# An antibody Fv against an AraC family transcriptional regulator

A phenylalanine projecting from a helix marks this site on an AraC family transcriptional regulator from Bacteroidota. In this note, every structure and every effect on binding comes from computation, and none has been measured.

Target sequence: MYLHTLISREISSFKSIIEMNTYSNLKLEEIAFLCNMSLSTFKRRFISEYNEAPGKWLKNKRLQRAKKMLESGNLKPSDIYLEMGYNNLSNFSTAFKKKFGVSPKNVF

Starting Fv: VH: EVQLVESGGGVVQPGRSLRLSCAASGFTFSSYSMHWVRQAPGKGPEWVAVIGQNGVNKHSADSVKGRFTISRDNSFNTLYLQMNSLGPEDTAVYYCARAEYFVLGGRLTIYFDFWGQGTLVTVSS VL: QSVLTQPPSVSGAPGQRVTISCTGSSSNIGGGRYVHWYQQLPGRAPKLLIFDNNKRPSGVPDRFSGSKSGTSASLAITGLQTEDEAYYYCQSSDNDKFTWVFGGGTKVTVL

In silico complex, binder last:
Amino acid sequence: MYLHTLISREISSFKSIIEMNTYSNLKLEEIAFLCNMSLSTFKRRFISEYNEAPGKWLKNKRLQRAKKMLESGNLKPSDIYLEMGYNNLSNFSTAFKKKFGVSPKNVF
Amino acid sequence: EVQLVESGGGVVQPGRSLRLSCAASGFTFSSYSMHWVRQAPGKGPEWVAVIGQNGVNKHSADSVKGRFTISRDNSFNTLYLQMNSLGPEDTAVYYCARAEYFVLGGRLTIYFDFWGQGTLVTVSS
Amino acid sequence: QSVLTQPPSVSGAPGQRVTISCTGSSSNIGGGRYVHWYQQLPGRAPKLLIFDNNKRPSGVPDRFSGSKSGTSASLAITGLQTEDEAYYYCQSSDNDKFTWVFGGGTKVTVL
């Protein structure tokens, strides 16, 4: 319902679109498209407002959320890696271990 | 009430150029991303290009990249496709299409809710 | 050829059920992308029939239904009528490229 409104009326701010898509599977090109910006303009504005490149920022946010989800004990890496924007479990596990020093299986 | 009317198609020789137009009415044109989709005789549709609401965000299929340029004029409610270096593989009916966009389940979903009648482009010697 | 694979044709008698498959890959349907369907009457432009896997636009009869599982999707037509004789196309998007992909189409013939 609210995501439908976002697309249909262009009433959302830059920060609202980022907030709504922090944990989505959208690629940067797709987020920039929703913002009505070229990818280069989107990256420049994102750095200006967040002091970090959008790819790195989103990756870190998504990995932090993944760690929290796994710490709950209710979910496995295989349950969440697609939601975190990874096309396969191996790439998710590698990125997670690089950031946190442990594989996602061993978080708990 | 939504209308999309394509024009500019015709028969051309290989290597030549054409410019297609699409006149839009019955909706707020500047609030929609617009697409070109083509359909070769006897085949399924093939997506060609998209342009964002304000004309800045443009993307095209690899098959036409560098040869075709999508554009729009929101003051005249018109979508364009400049097609250069045409070959026989570009023979198709070209449709102007309006798309709806949603983020569902963390994914961008895009479907074409209105299509024009199409304009035929034939590339032959 | 077409990125999504459909049977070239299916047929059924009036009143019967037909189904049309749409097979993709992990690069599209299997990557969680949604499937949309279009009906194309002879000599006409495609018309939206089903969106977001299983939703019907206003004016589309409930005898048309869609589903998705794994890397494939299916369109079902129940209570087949002579006016359903048309080409049907599935459409989805690519996981990695900012592009949209279609099936090659299925002709439905009403016997």

Numbering is sequential along each chain and follows no antibody scheme. At the start, that phenylalanine, target Phe33, lies against heavy-chain Ser33, Val50, Asn57 and Tyr101 and light-chain Phe98. CDR-H3 covers target Asn25 and Leu26, while the light chain forms salt bridges with target Lys27 and Glu30. Each design is made from, and compared with, the best one so far, called the parent.

## CDR-H1, CDR-H2 and CDR-L3

The design bearing heavy-chain S31R and N57S and light-chain D96S is predicted to bind the target better than the parent. Heavy-chain Arg31 reaches target Arg9 and hydrogen-bonds to its backbone, where serine had no stable contact. Heavy-chain Ser57 stays against target Phe33 but lacks the asparagine's bond to the Met37 backbone. Light-chain Ser96 gives up a salt bridge to target Lys27 and a hydrogen bond to Asn87. New bonds from heavy-chain Gln53 to target Ser8 and Asn36 may help offset these losses, but no single edit can be credited. All three are carried forward.

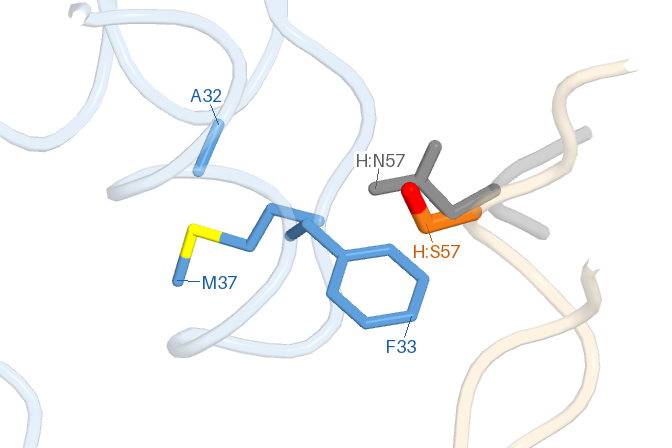
Heavy-chain N57S beside target Phe33 and Met37, with the old side chain in gray, the new one in orange and target residues in blue. Dashes in these pictures mark polar contacts in a single prediction; the text counts only contacts that most of the models share.

## CDR-H3 and the loops around it

The next design carries heavy-chain F102R and outperforms the parent in predicted binding. The phenylalanine rested on target His4 and Leu6, whereas the arginine only grazes Thr5. Elsewhere, heavy-chain His59 meets target Phe33, and heavy-chain Asn54 eases away from target Asn36. These contacts do not readily explain the gain. The edit is kept.

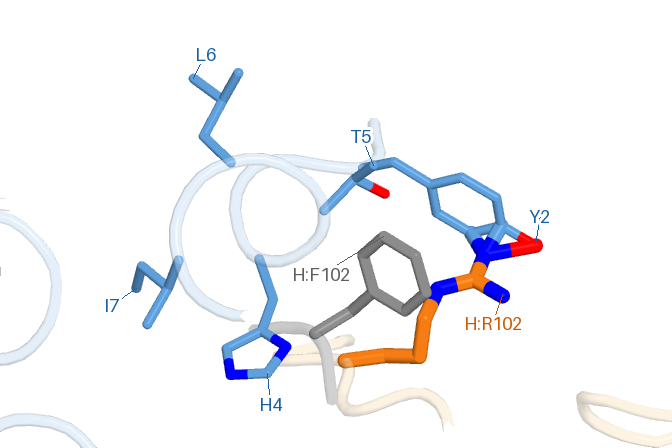
Heavy-chain F102R with target His4, Thr5 and Leu6.

Heavy-chain R102G with light-chain S96Q sharply lowers predicted binding. The old side chains only skimmed target Thr5 and Lys27, respectively, yet the variant cannot be placed reliably on the target. Glycine may make CDR-H3 too flexible, although its effect cannot be separated from that of the glutamine.

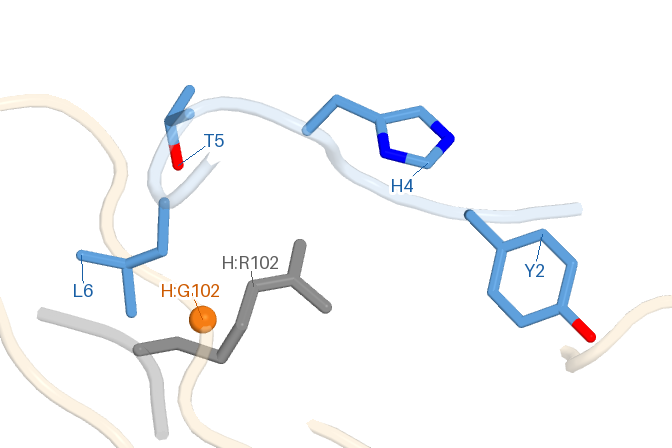
Heavy-chain R102G with target Tyr2, His4, Thr5 and Leu6.

The design bearing heavy-chain Y101H and light-chain G31A is expected to hold the target better than the parent. The tyrosine lay against target Phe33, while the smaller histidine just brushes Phe33 and Leu34. The alanine brings a methyl group to the edge of target Leu82. Several CDR-H2 contacts disappear, and light-chain Arg33 comes near the like charge of target Lys27, so the contacts leave the improvement unexplained. Both edits pass into the parent.

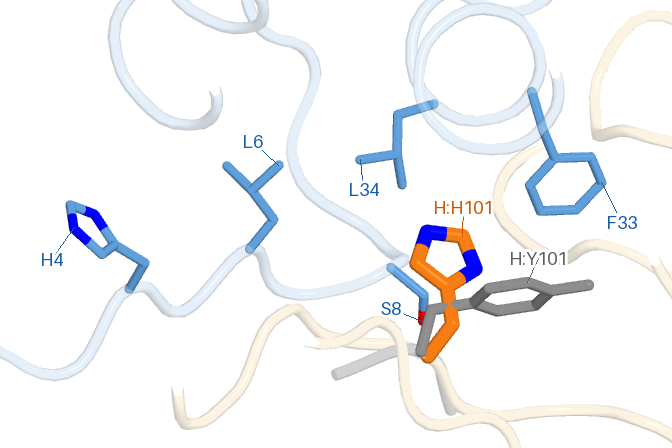
Heavy-chain Y101H with target Phe33 and Leu34.

With heavy-chain S57G and R107K, the design falls far below the parent in modelled binding. Heavy-chain Arg107 lay along target Asn25 and formed a salt bridge with Glu83. Lysine keeps the charge but loses the bridge, which suggests that arginine's reach and broad guanidinium group matter. The glycine, like the serine before it, makes only faint contact, though it could also loosen CDR-H2.

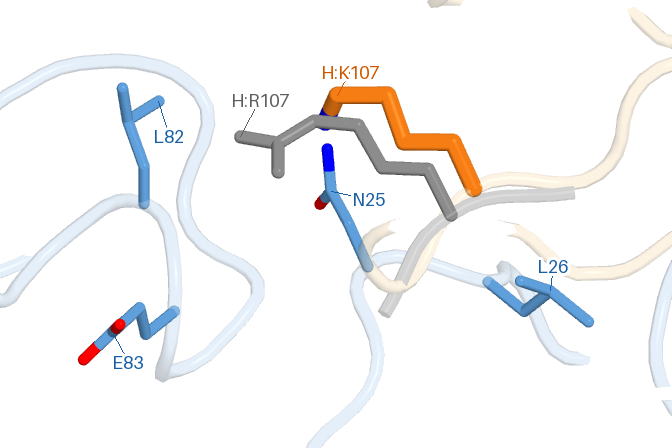
Heavy-chain R107K with target Asn25, Leu26 and Glu83.

Together, heavy-chain G105F and L108E and light-chain F98T greatly reduce computed binding, and no dependable bound arrangement emerges. In the parent, heavy-chain Leu108 covers target Leu26 and Glu30, light-chain Phe98 covers target Glu30 and Phe33, and heavy-chain Gly105 has no lasting contact. The glutamate would put a negative charge beside target Glu30, and the threonine would remove an aromatic partner of Phe33. Either could be costly, as could the bulk replacing the glycine.

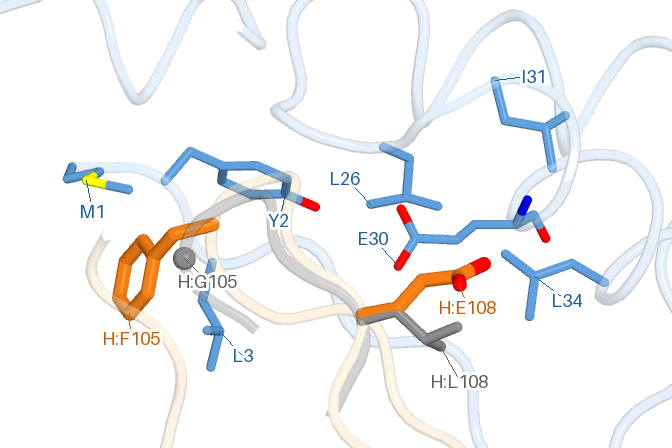
Heavy-chain L108E and G105F laid onto the parent's pose, with target Tyr2, Leu3, Leu26 and Glu30.

The design bearing heavy-chain V103A alone is predicted to bind far worse than the parent. Valine sits against target Leu26, whereas alanine loses that contact and only grazes Asn21. The backbone bond from light-chain Asn95 to target Lys27 also goes. So large a penalty for trimming two methyl groups suggests that the hydrophobic contact with target Leu26 anchors the loop.

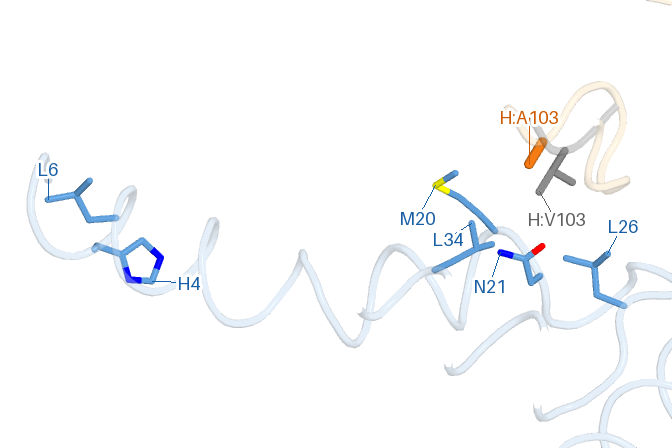
Heavy-chain V103A with target Asn21, Leu26 and Leu34.

Carrying heavy-chain L104V and R107S, the design underperforms the parent in predicted binding. Neither leucine nor valine at heavy-chain position 104 engages the target steadily. The short serine loses the arginine's contacts with target Asn25 and Glu83 and merely skims Leu26. That loss is the likelier cause, though an indirect effect of the valine remains possible.

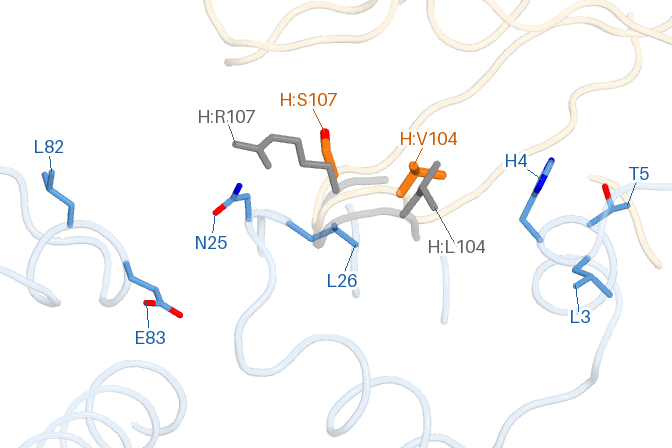
Heavy-chain R107S and L104V with target His4, Asn25, Leu26 and Glu83.

## The target loops around Asn25 and Met37

Heavy-chain V56I with light-chain N95G lowers expected binding. Isoleucine rests on target Met37 as valine did, so its extra carbon finds no new partner. The glycine loses the hydrogen bond that light-chain Asn95 made to target Lys27. Because that bond came from the binder's backbone, its loss may reflect a change in the shape or mobility of CDR-L3.

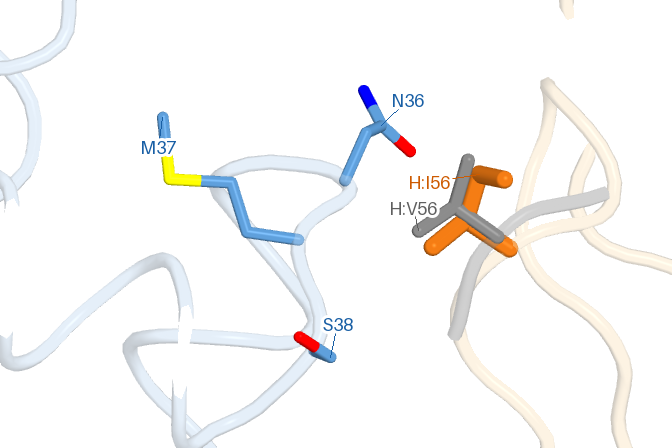
Heavy-chain V56I with target Asn36, Met37 and Ser38.

The design bearing heavy-chain G106N and R107L is modelled as binding less well than the parent. The asparagine preserves the glycine's backbone-to-backbone bond with target Asn25 and adds contact with Ser24. The leucine cannot pair with target Glu83 and hardly reaches Asn25. Each replacement of heavy-chain Arg107 so far accompanies a predicted loss, although always alongside another edit.

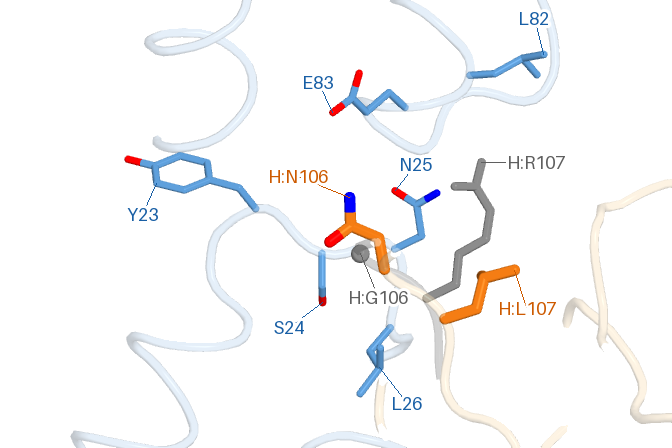
Heavy-chain G106N and R107L with target Ser24, Asn25 and Glu83.

With light-chain N95Q, the design roughly matches the parent in predicted binding. The backbone bond to target Lys27 gives way to a hydrogen bond with target Asn25 and contact with Asn87. The longer amide appears to make an even trade, and the parent stays as it is.

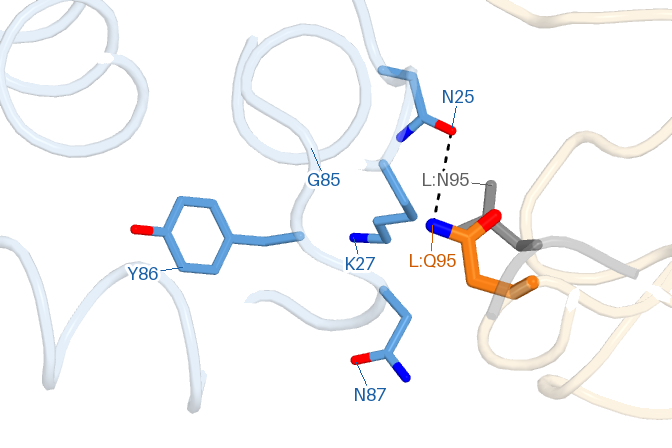
Light-chain N95Q with target Asn25, Lys27 and Asn87.

Heavy-chain G52M with V103Q lowers computed binding steeply, leaving the Fv without a credible placement. Heavy-chain Gly52 lies at the edge of target Phe33, where a methionine may not fit. The glutamine would set a polar amide where valine meets target Leu26. Both explanations are plausible, and this design cannot separate them.

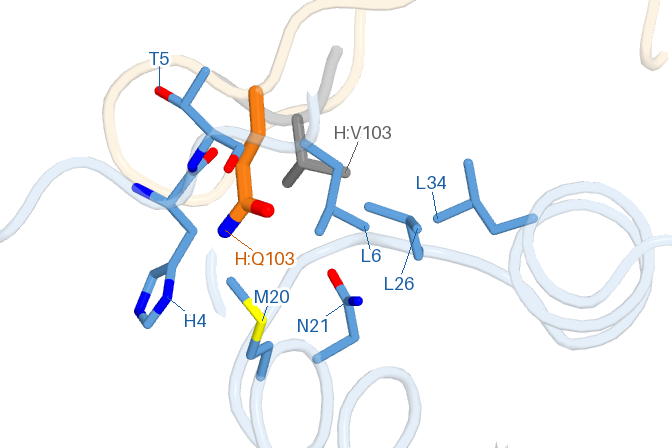
Heavy-chain V103Q laid onto the parent's pose, with target Asn21, Leu26 and Leu34.

The design bearing heavy-chain R31T and V56A is predicted to bind better than the parent. By this stage heavy-chain Arg31 has no persistent target contact, and threonine has none either. Alanine still reaches target Met37, and heavy-chain Ile110 now settles against target Phe33. Smaller side chains may let the Fv seat more closely, but neither edit is tested alone. Both are carried forward.

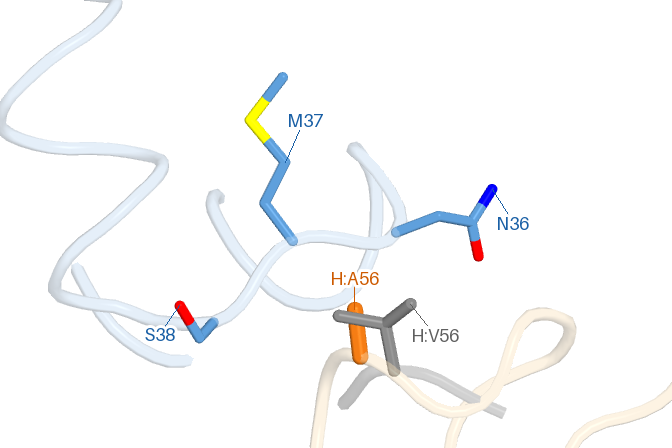
Heavy-chain V56A with target Asn36, Met37 and Ser38.

## The surface around target Leu26

Carrying heavy-chain Q53N and V103N and light-chain N95H, the design falls far short of the parent in expected binding. Heavy-chain Asn53 still touches target Asn36 but loses the glutamine's hydrogen bond. Heavy-chain Asn103 leaves target Leu26 for Asn21 and Leu34. Light-chain His95 lies against target Lys27, Gly85 and Asn87, without the bonds to Asn25 and Lys27 that asparagine makes in this parent. The whole Fv shifts, and a new salt bridge from heavy-chain Glu100 to target Arg9 apparently fails to compensate.

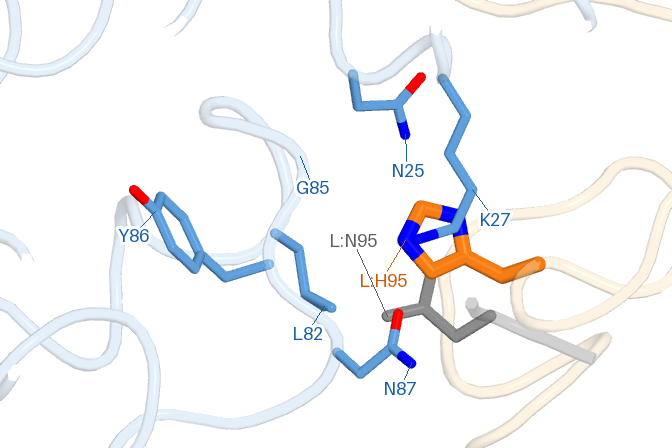
Light-chain N95H with target Asn25, Lys27, Gly85 and Asn87.

On its own, heavy-chain V103M greatly lowers predicted binding. Methionine still contacts target Leu26, and heavy-chain Tyr32 and Glu100 pick up target Arg9. However, heavy-chain Arg107 loses its bridge to target Glu83, heavy-chain Ile110 leaves target Phe33, and light-chain Ala31 leaves target Leu82. The longer side chain probably displaces its neighbours, so hydrophobicity alone seems insufficient here.

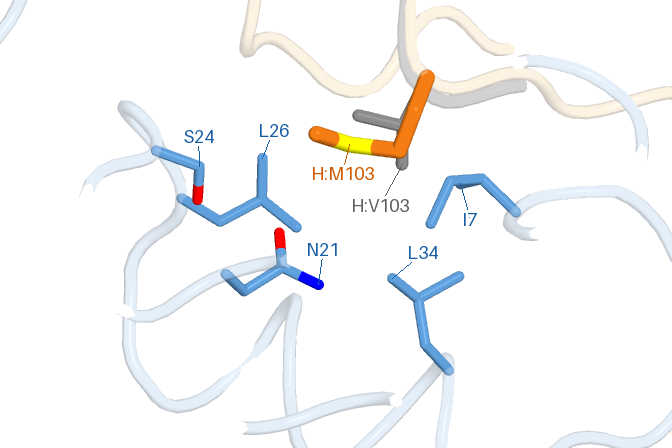
Heavy-chain V103M with target Asn21, Leu26 and Leu34.

## The interface as a whole

The best design combines heavy-chain S31T, V56A, N57S, Y101H and F102R with light-chain G31A and D96S. It is predicted to bind far better than the starting Fv, and its interface is modelled with confidence.

Final Fv: VH: EVQLVESGGGVVQPGRSLRLSCAASGFTFSTYSMHWVRQAPGKGPEWVAVIGQNGASKHSADSVKGRFTISRDNSFNTLYLQMNSLGPEDTAVYYCARAEHRVLGGRLTIYFDFWGQGTLVTVSS VL: QSVLTQPPSVSGAPGQRVTISCTGSSSNIGAGRYVHWYQQLPGRAPKLLIFDNNKRPSGVPDRFSGSKSGTSASLAITGLQTEDEAYYYCQSSDNSKFTWVFGGGTKVTVL

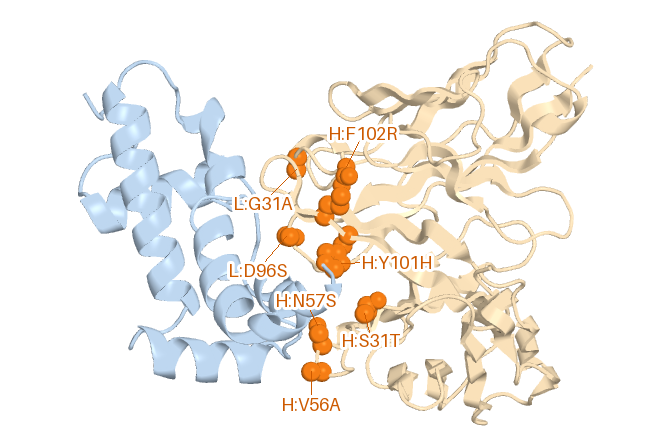
The final complex, with the target in pale blue, the Fv in pale orange and the side chains that differ from the start as orange spheres.

The predictions favor a compact hydrophobic side chain against target Leu26. Heavy-chain Val103 is the best-supported requirement, since both alanine and methionine fare far worse as single edits. Beside it, the favored interface has the heavy-chain Gly106 backbone bonded to target Asn25, heavy-chain Arg107 paired with target Glu83, and nonpolar heavy-chain Leu108 over target Leu26 and Glu30.

Target Phe33 is enclosed by aromatic light-chain Phe98, aliphatic heavy-chain Ile110 and the small heavy-chain Ser33 and Ser57. Polar contacts flank it, with the amides of heavy-chain Gln53 and Asn54 at target Asn36 and light-chain Arg33 at target Glu30. Alanine suffices at heavy-chain position 56, and either asparagine or glutamine serves at light-chain position 95.

The predicted gains come from edits around this core. The models argue most clearly against shortening or lengthening heavy-chain Val103. On the weaker evidence of combined edits, they also disfavor replacing heavy-chain Arg107, putting polar groups at heavy-chain positions 103 and 108 or light-chain position 98, adding bulk at heavy-chain Gly52 or Gly105, and introducing glycines into the binding loops.